Computed binder design against a DUF1971 domain-containing protein

The target is a DUF1971 domain-containing protein from Rhodobacterales.

Target sequence: MTDMLPKNAVHYATSRFTHETLPDKLRKDHSTKAGVWGLLVVQSGELLLRREDKEDFVITAGEVAVFAPQEVHSIEAMDNVEFEVQFHRQEAPDAA

Starting binder, an 87-residue minibinder: QMSAAQYIHPFIFLMAQDVDEPDEKLMRKIEKLTRLLDKGPGAYEEAYEVAKEIAEAAKGKMSEEAREEAEELLEKIKKAIEEEKAQ

Co-folded model of the target and the binder:
Amino acid sequence: MTDMLPKNAVHYATSRFTHETLPDKLRKDHSTKAGVWGLLVVQSGELLLRREDKEDFVITAGEVAVFAPQEVHSIEAMDNVEFEVQFHRQEAPDAA
Amino acid sequence: QMSAAQYIHPFIFLMAQDVDEPDEKLMRKIEKLTRLLDKGPGAYEEAYEVAKEIAEAAKGKMSEEAREEAEELLEKIKKAIEEEKAQ
């Protein structure tokens, strides 16, 4: 399961968007680099998250979703959505 | 409508997503840019300077397409700040 951030993930960046401001890259299939996790946090409105080999997920305010490194995903944003992407890097494993 | 924040947010996104193996100094600069953005418009000139430092430090660690996109965003940030000051 990749629906949780690893415990050793370290936050390093946050980007905030609305329906009007999100990059077109987010609307198309794309993925993060190895070791980069994203936490998708909806502040208001709704997002539809599509991920490779998973059911579509509608995210509303008070809910969060995770996208794992190199996982192909895309977003469909509703007109009134406000959301942010919180980027984390996974440190070199010390728990293994 | 043309707030610098609307271009700083996608710049942060690009650096966080499209830069290969950032070293610790580069990651700290990205964290600093995030904090400056949270401070609001009074910090946007400093944010622009930090964003330029990030793009310079990231050279060689991103594709040519990402580098060009970063340069375009930097110009938009600069223009938005100048327009805000003129109002």
């Amino acid at each position: 399961m990749t629906d949780m951030l690893p415990k050793n993930a370290v936050h390093y960046a946050t980007s905030r968007f609305t329906h009007e401001t999100l990059p077109d890259k987010l609307r198309k299939d794309h993925s993060t680099k190895a070791g980069v996790w994203g936490l998708l946090v909806v502040q208001s409105g709704e997002l539809l998250l599509r991920r490779e080999d998973k059911e579509d997920f509608v995210i509303t305010a008070g809910e969060v979703a995770v996208f794992a490194p190199q996982e192909v995903h895309s977003i469909e944003a509703m007109d009134n959505v406000e959301f942010e992407v919180q980027f984390h890097r996974q440190e070199a494993p010390d728990a293994a | 409508q043309m707030s610098a924040a609307q271009y700083i947010h996608p710049f942060i996104f690009l650096m966080a997503q499209d830069v290969d193996e950032p070293d610790e100094k580069l990651m700290r600069k990205i964290e600093k840019l995030t904090r400056l953005l949270d401070k609001g418009p009074g910090a946007y000139e400093e944010a622009y300077e930090v964003a330029k430092e990030i793009a310079e430090a990231a050279k060689g660690k991103m594709s040519e397409e990402a580098r060009e996109e970063a340069e375009e965003l930097l110009e938009k940030i600069k223009k938005a700040i100048e327009e805000e000051k003129a109002q």

The structures and the binding outcomes on this page all come from structure prediction; none of them is measured.

1. With Phe13Tyr, Ala16Arg and Gln17Tyr, all on the binder's first helix, this binder is predicted to grip the target far worse. The reference, meaning the best design so far, remains the starting design. There, Phe13 packs against target Phe17, Leu26 and Phe87, Ala16 against target Tyr12 and Phe87, and Gln17 against target Thr32. The backbones of Phe13 and Ala16 also hydrogen-bond to target Ser15 and Tyr12. The variant gives no binding pose the model trusts, so there are no new contacts to read. Arg16 may be too bulky and charged for a spot that holds a small Ala, but the three mutations can't be separated.

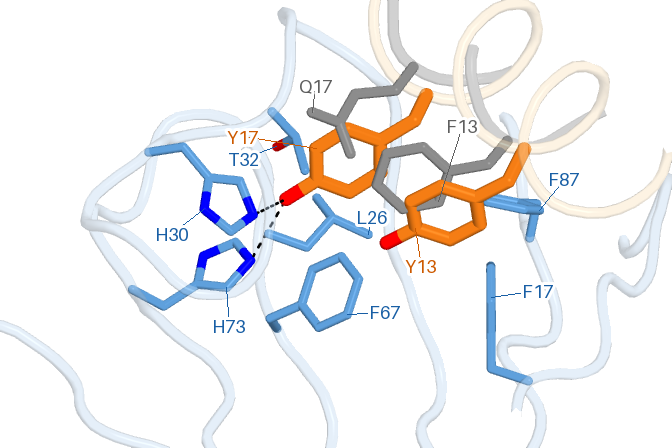
Close-up of Phe13Tyr and Gln17Tyr, with the old side chains gray, the new ones orange and target residues Phe17, Leu26, His30, Thr32, Phe67, His73 and Phe87 blue. Throughout, dashed lines are the polar contacts of just the one model drawn; some don't hold up in repeat predictions, and the text doesn't count them.

2. For Pro22Ser (the loop after helix 1), Glu31Asp (helix 2) and Glu69Asp (helix 4), the model expects binding to fall sharply. The reference stays. Glu31 packs on target Tyr12, while Asp31 only grazes it, perhaps because Asp is shorter. Asp69 keeps the salt bridge that Glu69 makes with target Lys25, and Ser22 loses Pro22's slight touch on target Arg89. Unmutated binder residues suffer too: Asp18 and Asp20 lose their salt bridges to target Lys25 and Lys33, and Thr34 no longer packs on target Thr14. The contacts don't show which mutation sets this off.

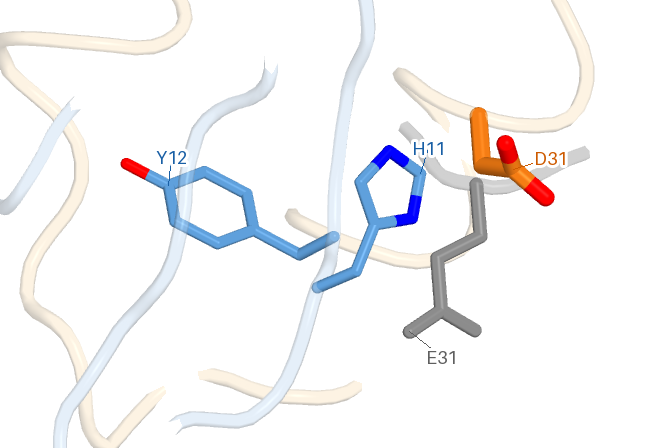
Close-up of Glu31Asp, with target residues His11 and Tyr12.

3. Binding-wise, the variant with Phe13Gln, Ala16Leu (both helix 1) and Pro22Trp (loop) is predicted to be impaired, and the reference stays. Gln13 still packs on target Phe17, Leu26 and Phe87 and still has a hydrogen bond to Ser15. Leu16 still packs on target Tyr12 and Phe87, but the backbone hydrogen bond to Tyr12 is gone. Trp22 finds no steady contact. Binder Glu24 gains a salt bridge with target Arg89, which doesn't rescue the prediction. One likely factor is that polar Gln suits the largely nonpolar surroundings of position 13 less well than Phe.

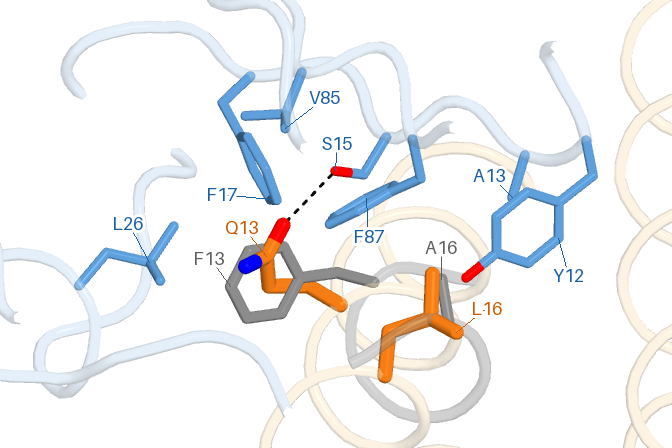
Close-up of Phe13Gln and Ala16Leu, with target residues Tyr12, Ala13, Ser15, Phe17, Leu26, Val85 and Phe87.

4. Taken together, Gln6Asp, Asp18Leu (both helix 1) and Pro22Ala (loop) appear to be binding-neutral in the prediction, so the reference is kept. Asp18 forms a salt bridge with target Lys25; Leu18, having no charge, only brushes target Lys33. Gln6 and Pro22 start with slight touches on target Thr21 and Arg89, and their replacements have no steady contact. Nearby, binder Asp20 trades its salt bridge with Lys33 for simple packing, Val19 begins to pack on target Tyr12, and the backbone of Glu21 hydrogen-bonds to that of target Ala34. These gains may offset the lost charge pairs.

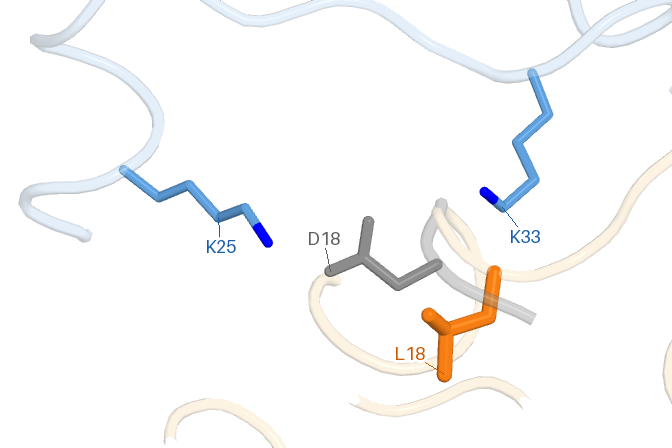
Close-up of Asp18Leu, with target residues Lys25 and Lys33.

5. According to the prediction, the variant with Met2Leu (the N-terminal loop), Asp18Glu (helix 1) and Thr34Ile (helix 2) binds the target worse than the reference, which therefore stays. Residue 2 has no steady contact either way. Glu18 only skims target Lys25 and Lys33, where Asp18 has a salt bridge with Lys25. Thr34 packs on target Thr14, and Ile34 packs on neighboring Ala13 instead. Losing the Lys25 salt bridge is not an adequate explanation, since trial 4 loses it at no predicted cost. The contacts leave the cause open.

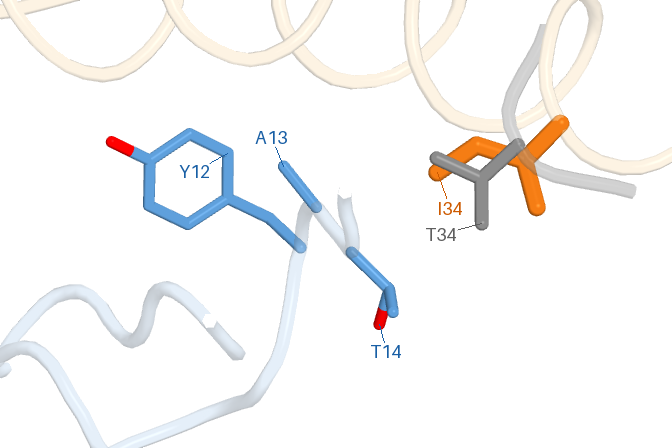
Close-up of Thr34Ile, with target residues Tyr12, Ala13 and Thr14.

6. Annotation for Ile12Tyr (helix 1), Met27Lys and Glu31Trp (both helix 2): probably a much worse binder, by the model's estimate. The reference is unchanged. In it, Ile12 lightly touches target Ala13, Thr14 and Ser15, Met27 packs on target Tyr12 and Arg89, and Glu31 packs on Tyr12. The variant has no reliable predicted pose, so what the new side chains do is unknown. Lys27 would bring a positive charge to a position that neighbors positively charged Arg89, which is a plausible problem, though not one this trial isolates.

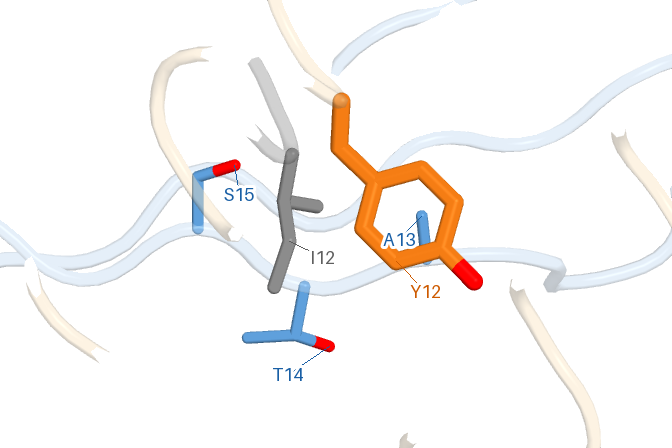
Close-up of Ile12Tyr, with target residues Ala13, Thr14 and Ser15.

7. With Ile12Ser, Ala16Val (both helix 1) and Asp38Glu (helix 2), this binder is predicted to grip the target far worse, and the reference stays. Asp38 forms a salt bridge with target Arg16, Ala16 packs on target Tyr12 and Phe87, and Ile12 makes its light contacts with target Ala13, Thr14 and Ser15. Again the model offers no pose worth trusting. Glu38 keeps the negative charge, so a loss of charge is not the explanation. Ser12 gives up most of Ile's nonpolar surface and Val16 adds bulk; either may contribute.

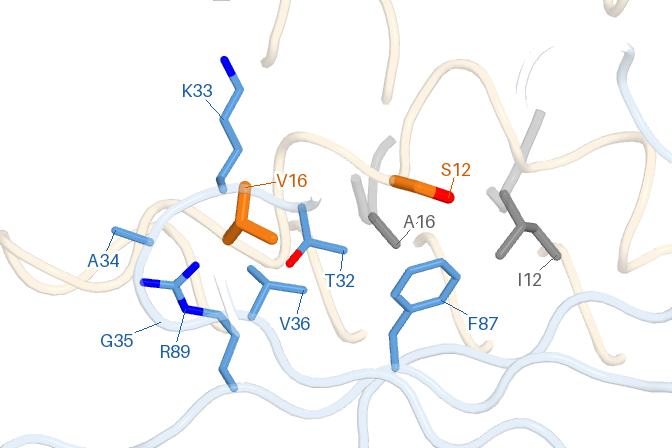
Close-up of Ala16Val and Ile12Ser, with the variant laid onto the earlier design's pose and target residues Thr32, Lys33, Ala34, Gly35, Val36, Phe87 and Arg89.

8. For Phe13Met, Gln17Tyr (both helix 1) and Glu21Asn (loop), the model expects binding to rise. All three mutations are carried forward as the new reference. Gln17 packs only on target Thr32. Tyr17 packs on target Leu26, His30, Ser31, Thr32, Phe67, His73 and Phe87, and hydrogen-bonds to His73. Met13 keeps Phe13's contacts, including the backbone hydrogen bond to Ser15, and adds target Pro23 and Lys25. Residue 21 has no steady contact before or after. Ala16 loses its packing and backbone hydrogen bond to Tyr12. Tyr's larger aromatic side chain probably explains the wider contact at 17, but the gain in predicted binding belongs to the set.

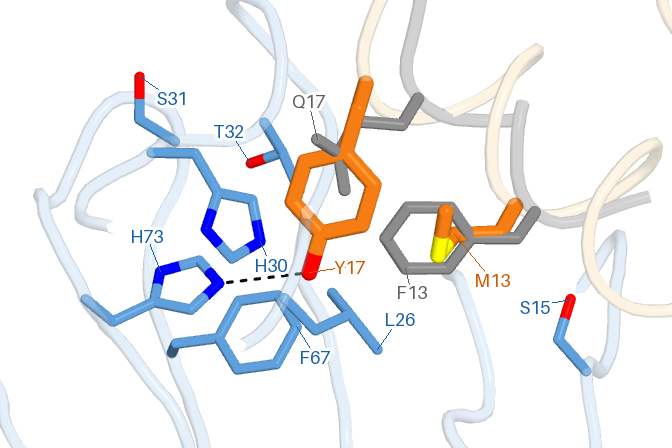
Close-up of Gln17Tyr and Phe13Met, with target residues Ser15, Leu26, His30, Ser31, Thr32, Phe67 and His73.

9. Binding-wise, the variant with Ile12Leu, Asp18Glu (both helix 1) and Asp38Asn (helix 2) is predicted to be unchanged, and the trial 8 design remains the reference. Leu12 keeps the light touches on target Ala13, Thr14 and Ser15, as expected for a side chain of similar size and character. Glu18 keeps the salt bridge with target Lys25. Asn38 has no steady contact, whereas Asp38 pairs with target Arg16. That salt bridge can evidently go without a visible predicted penalty in this context.

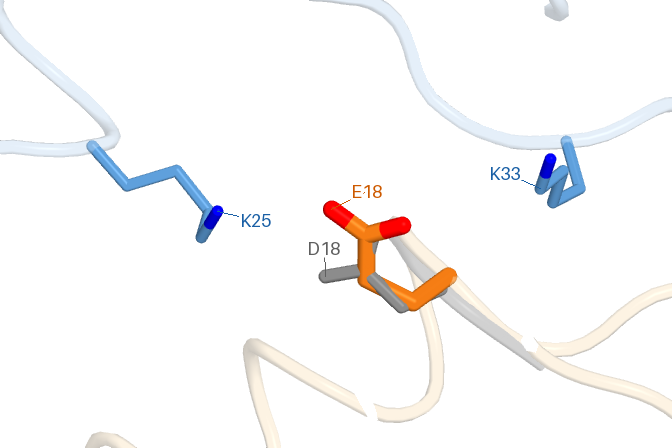
Close-up of Asp18Glu, with target residues Lys25 and Lys33.

10. Taken together, Ile12Lys, Tyr17Gly and Asp18Glu, all on helix 1, appear to disfavor binding strongly in the prediction. The reference stays. The confident pose disappears, and with it any view of the new contacts. Asp18Glu is also present in trial 9, where binding is predicted to hold, so suspicion falls more on the other two. Gly17 has no side chain to replace Tyr17's broad packing or its hydrogen bond to target His73, and Lys12 puts a charge where a nonpolar residue sits.

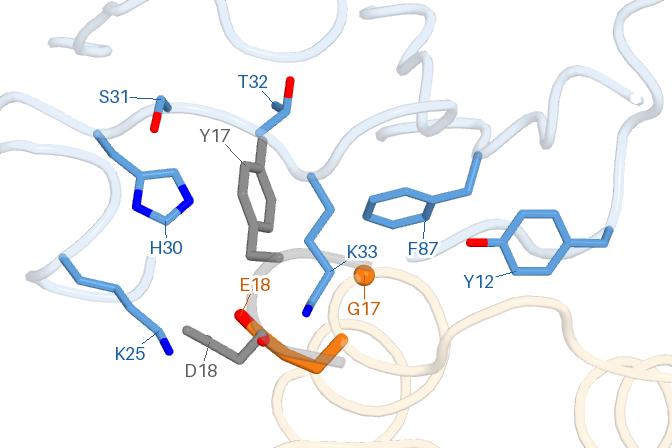
Close-up of Tyr17Gly and Asp18Glu, with target residues Tyr12, Lys25, His30, Ser31, Thr32, Lys33 and Phe87.

11. According to the prediction, the variant with Ile12Leu, Met13Phe and Tyr17Gln, all on helix 1, binds the target no differently from the reference, which is kept. Leu12 packs on target Ala13. Phe13 retains the backbone hydrogen bond to Ser15 and the packing on target Phe17, Pro23, Leu26 and Phe87, losing only Lys25. Gln17 keeps just Phe87 from Tyr17's many contacts. Meanwhile Ala16 recovers its packing and backbone hydrogen bond to target Tyr12, which may compensate. Tyr17 is therefore not indispensable in every context.

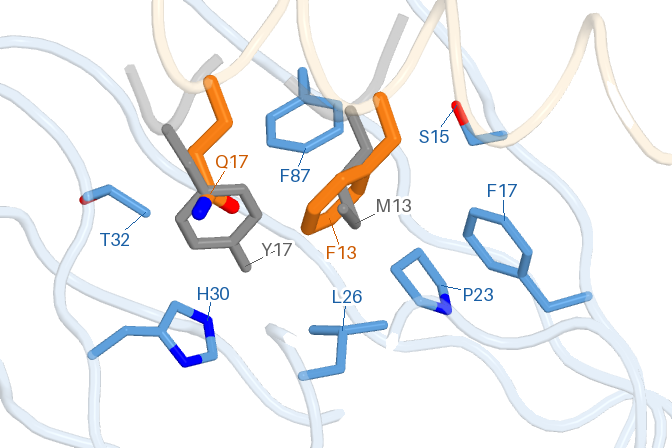
Close-up of Tyr17Gln and Met13Phe, with target residues Ser15, Phe17, Pro23, Leu26, His30, Thr32 and Phe87.

12. Annotation for Ala16Met, Tyr17Leu (both helix 1) and Glu69Ser (helix 4): probably a worse binder, as modelled. The reference stays. Met16 adds packing on target Tyr12 to Ala16's contact with Phe87. Leu17 packs on target Lys25, His30 and Thr32, but loses Phe67, His73 and Phe87 along with the hydrogen bond. Ser69 has no charge to offer target Lys25, so that salt bridge goes. Binder Ile30 also stops packing on Tyr12. The losses at 17 and 69 both plausibly matter, and the trial can't rank them.

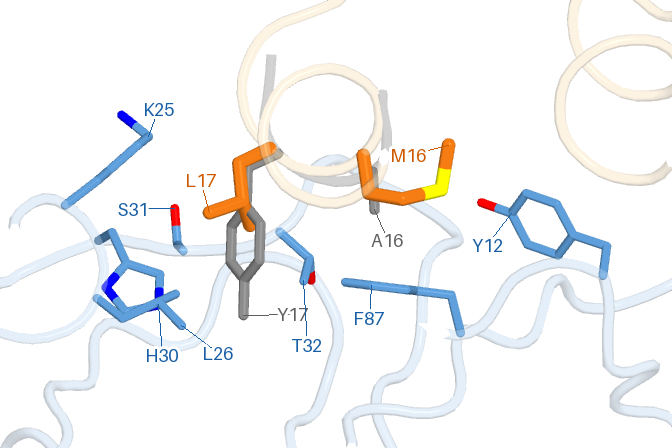
Close-up of Tyr17Leu and Ala16Met, with target residues Tyr12, Lys25, Leu26, His30, Ser31, Thr32 and Phe87.

13. With Gln6Met, Leu14Lys (both helix 1) and Val19Ala (loop), this binder is predicted to grip the target worse, and the reference stays. Gln6 packs on target Thr21, and Met6 has no steady contact. Leu14 lightly touches target Lys25; Lys14 sets a second positive charge close to it, and repulsion is a likely part of the result. Ala19 keeps Val19's faint contact with target Lys33. New backbone hydrogen bonds, from Pro22 to target Arg89 and from Glu31 to target Tyr12, don't make up the difference.

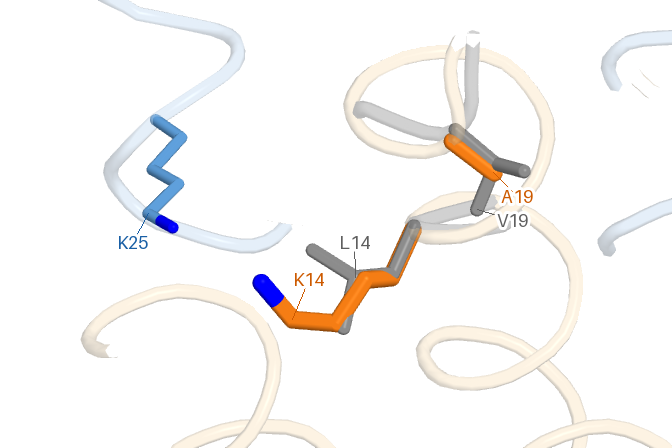
Close-up of Leu14Lys and Val19Ala, with target residue Lys25.

14. For Asp18Glu (helix 1), Ile30Met and Asp38Asn (both helix 2), the model expects binding to rise. The three mutations join the reference. Met30 packs on target Tyr12 and Ala13, where Ile30 reaches only Tyr12. Glu18 keeps the salt bridge with target Lys25, and Asn38 replaces a salt bridge to target Arg16 with a hydrogen bond. Thr34 gains a side-chain hydrogen bond to the backbone of target Thr14, though His9 and Met13 lose their backbone hydrogen bonds to Ser15. Asp18Glu and Asp38Asn look neutral alongside Ile12Leu in trial 9, so Ile30Met is the likelier contributor, but it is never tested alone.

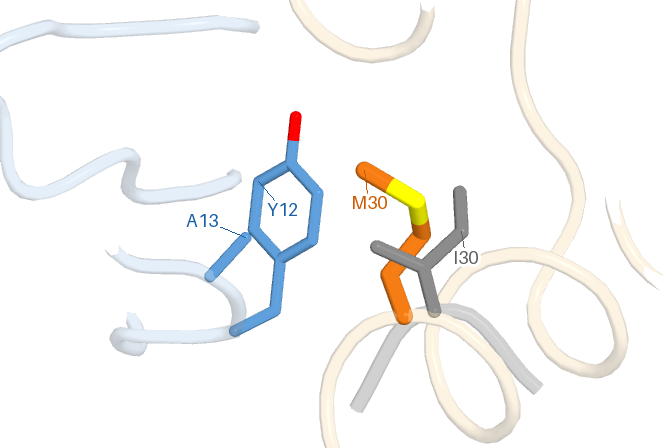
Close-up of Ile30Met, with target residues Tyr12 and Ala13.

15. Binding-wise, the variant with Gln6Asn, Tyr17Ser (both helix 1) and Asn38Ile (helix 2) is predicted to be severely impaired. The reference stays. Ser17 only grazes target Ser31, Thr32 and Lys33, in place of Tyr17's broad packing and its hydrogen bonds to target His30 and His73. Ile38 has no steady contact and loses the hydrogen bond to target Arg16. Asn6 lightly touches target Thr21. His9 and Met13 regain backbone hydrogen bonds to Ser15, without rescuing the prediction. Ser is probably too small to cover what Tyr covers.

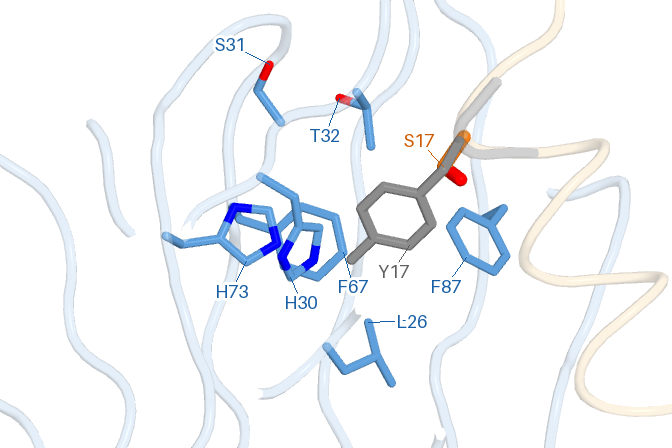
Close-up of Tyr17Ser, with target residues Leu26, His30, Ser31, Thr32, Phe67, His73 and Phe87.

16. Taken together, His9Gln, Leu14His (both helix 1) and Asp20Gly (loop) appear to favor binding in the prediction, and all three enter the reference. Gln9 keeps His9's packing on target Ser15 and Arg16 and its side-chain hydrogen bond to the Arg16 backbone, and adds packing on Phe17. His14 hydrogen-bonds to target Lys25, which nonpolar Leu14 cannot do. Gly20 lightly touches target Lys33, Ala34 and Val36. Nearby, Glu18 gains a salt bridge with Lys33, and Asn21 packs on Ala34 and pairs with it backbone to backbone. The share of each mutation is unresolved.

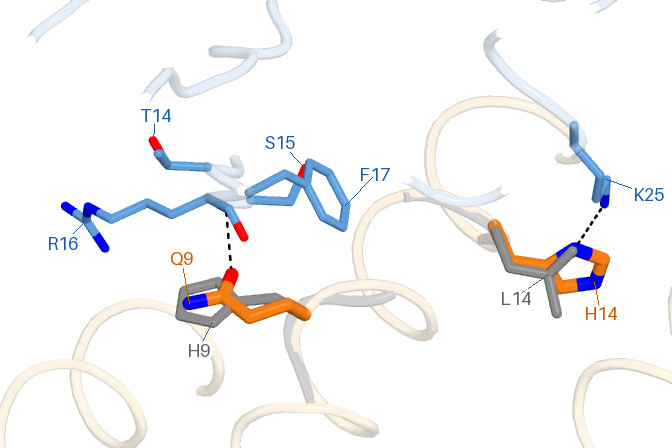
Close-up of His9Gln and Leu14His, with target residues Thr14, Ser15, Arg16, Phe17 and Lys25.

The trial 16 design is the best overall, and is predicted to bind far better than the starting design.

Final binder: QMSAAQYIQPFIMHMAYEVGNPDEKLMRKMEKLTRLLNKGPGAYEEAYEVAKEIAEAAKGKMSEEAREEAEELLEKIKKAIEEEKAQ

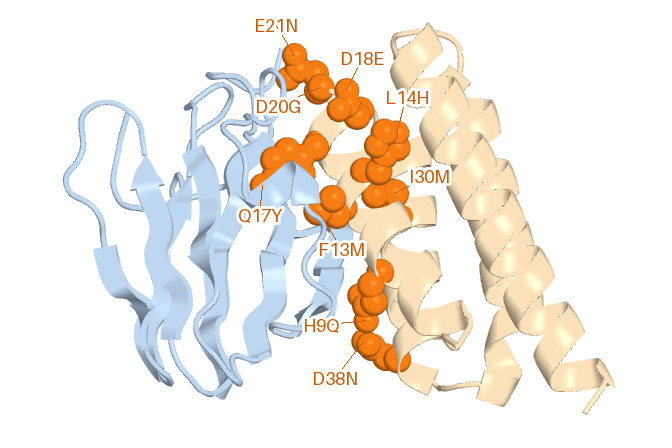
The whole final complex, with the target pale blue, the binder pale orange and the side chains that differ from the start shown as orange spheres.

What this target wants from a binder

The predictions favor a first helix with a nonpolar face. Position 13 does well with Met or Phe against target Phe17 and Leu26, while the variants with Tyr or Gln there fare worse. Position 12 tolerates Ile or Leu; Tyr, Ser and Lys appear only in variants that fail badly. Position 16 is best left as Ala, since every variant with a larger residue there is predicted to be worse, always in company with other mutations.

Position 17 favors Tyr, which spans target Leu26 to Phe87. Gln can be tolerated, but Leu, Ser and Gly accompany losses. On helix 2, Met at 27 and 30 suits target Tyr12, and a positive charge at 27 is best avoided near Arg89.

Target Lys25 and Lys33 call for acidic or polar partners: Glu at 18 and 69 and His at 14, rather than Lys. The salt bridge from 18 is helpful at most, as losing it is once predicted to cost nothing. For target Arg16, Asn at 38 serves in the final design, whereas Glu and Ile there occur only in failing sets. Because mutations always come in threes, these remain leanings to test one at a time.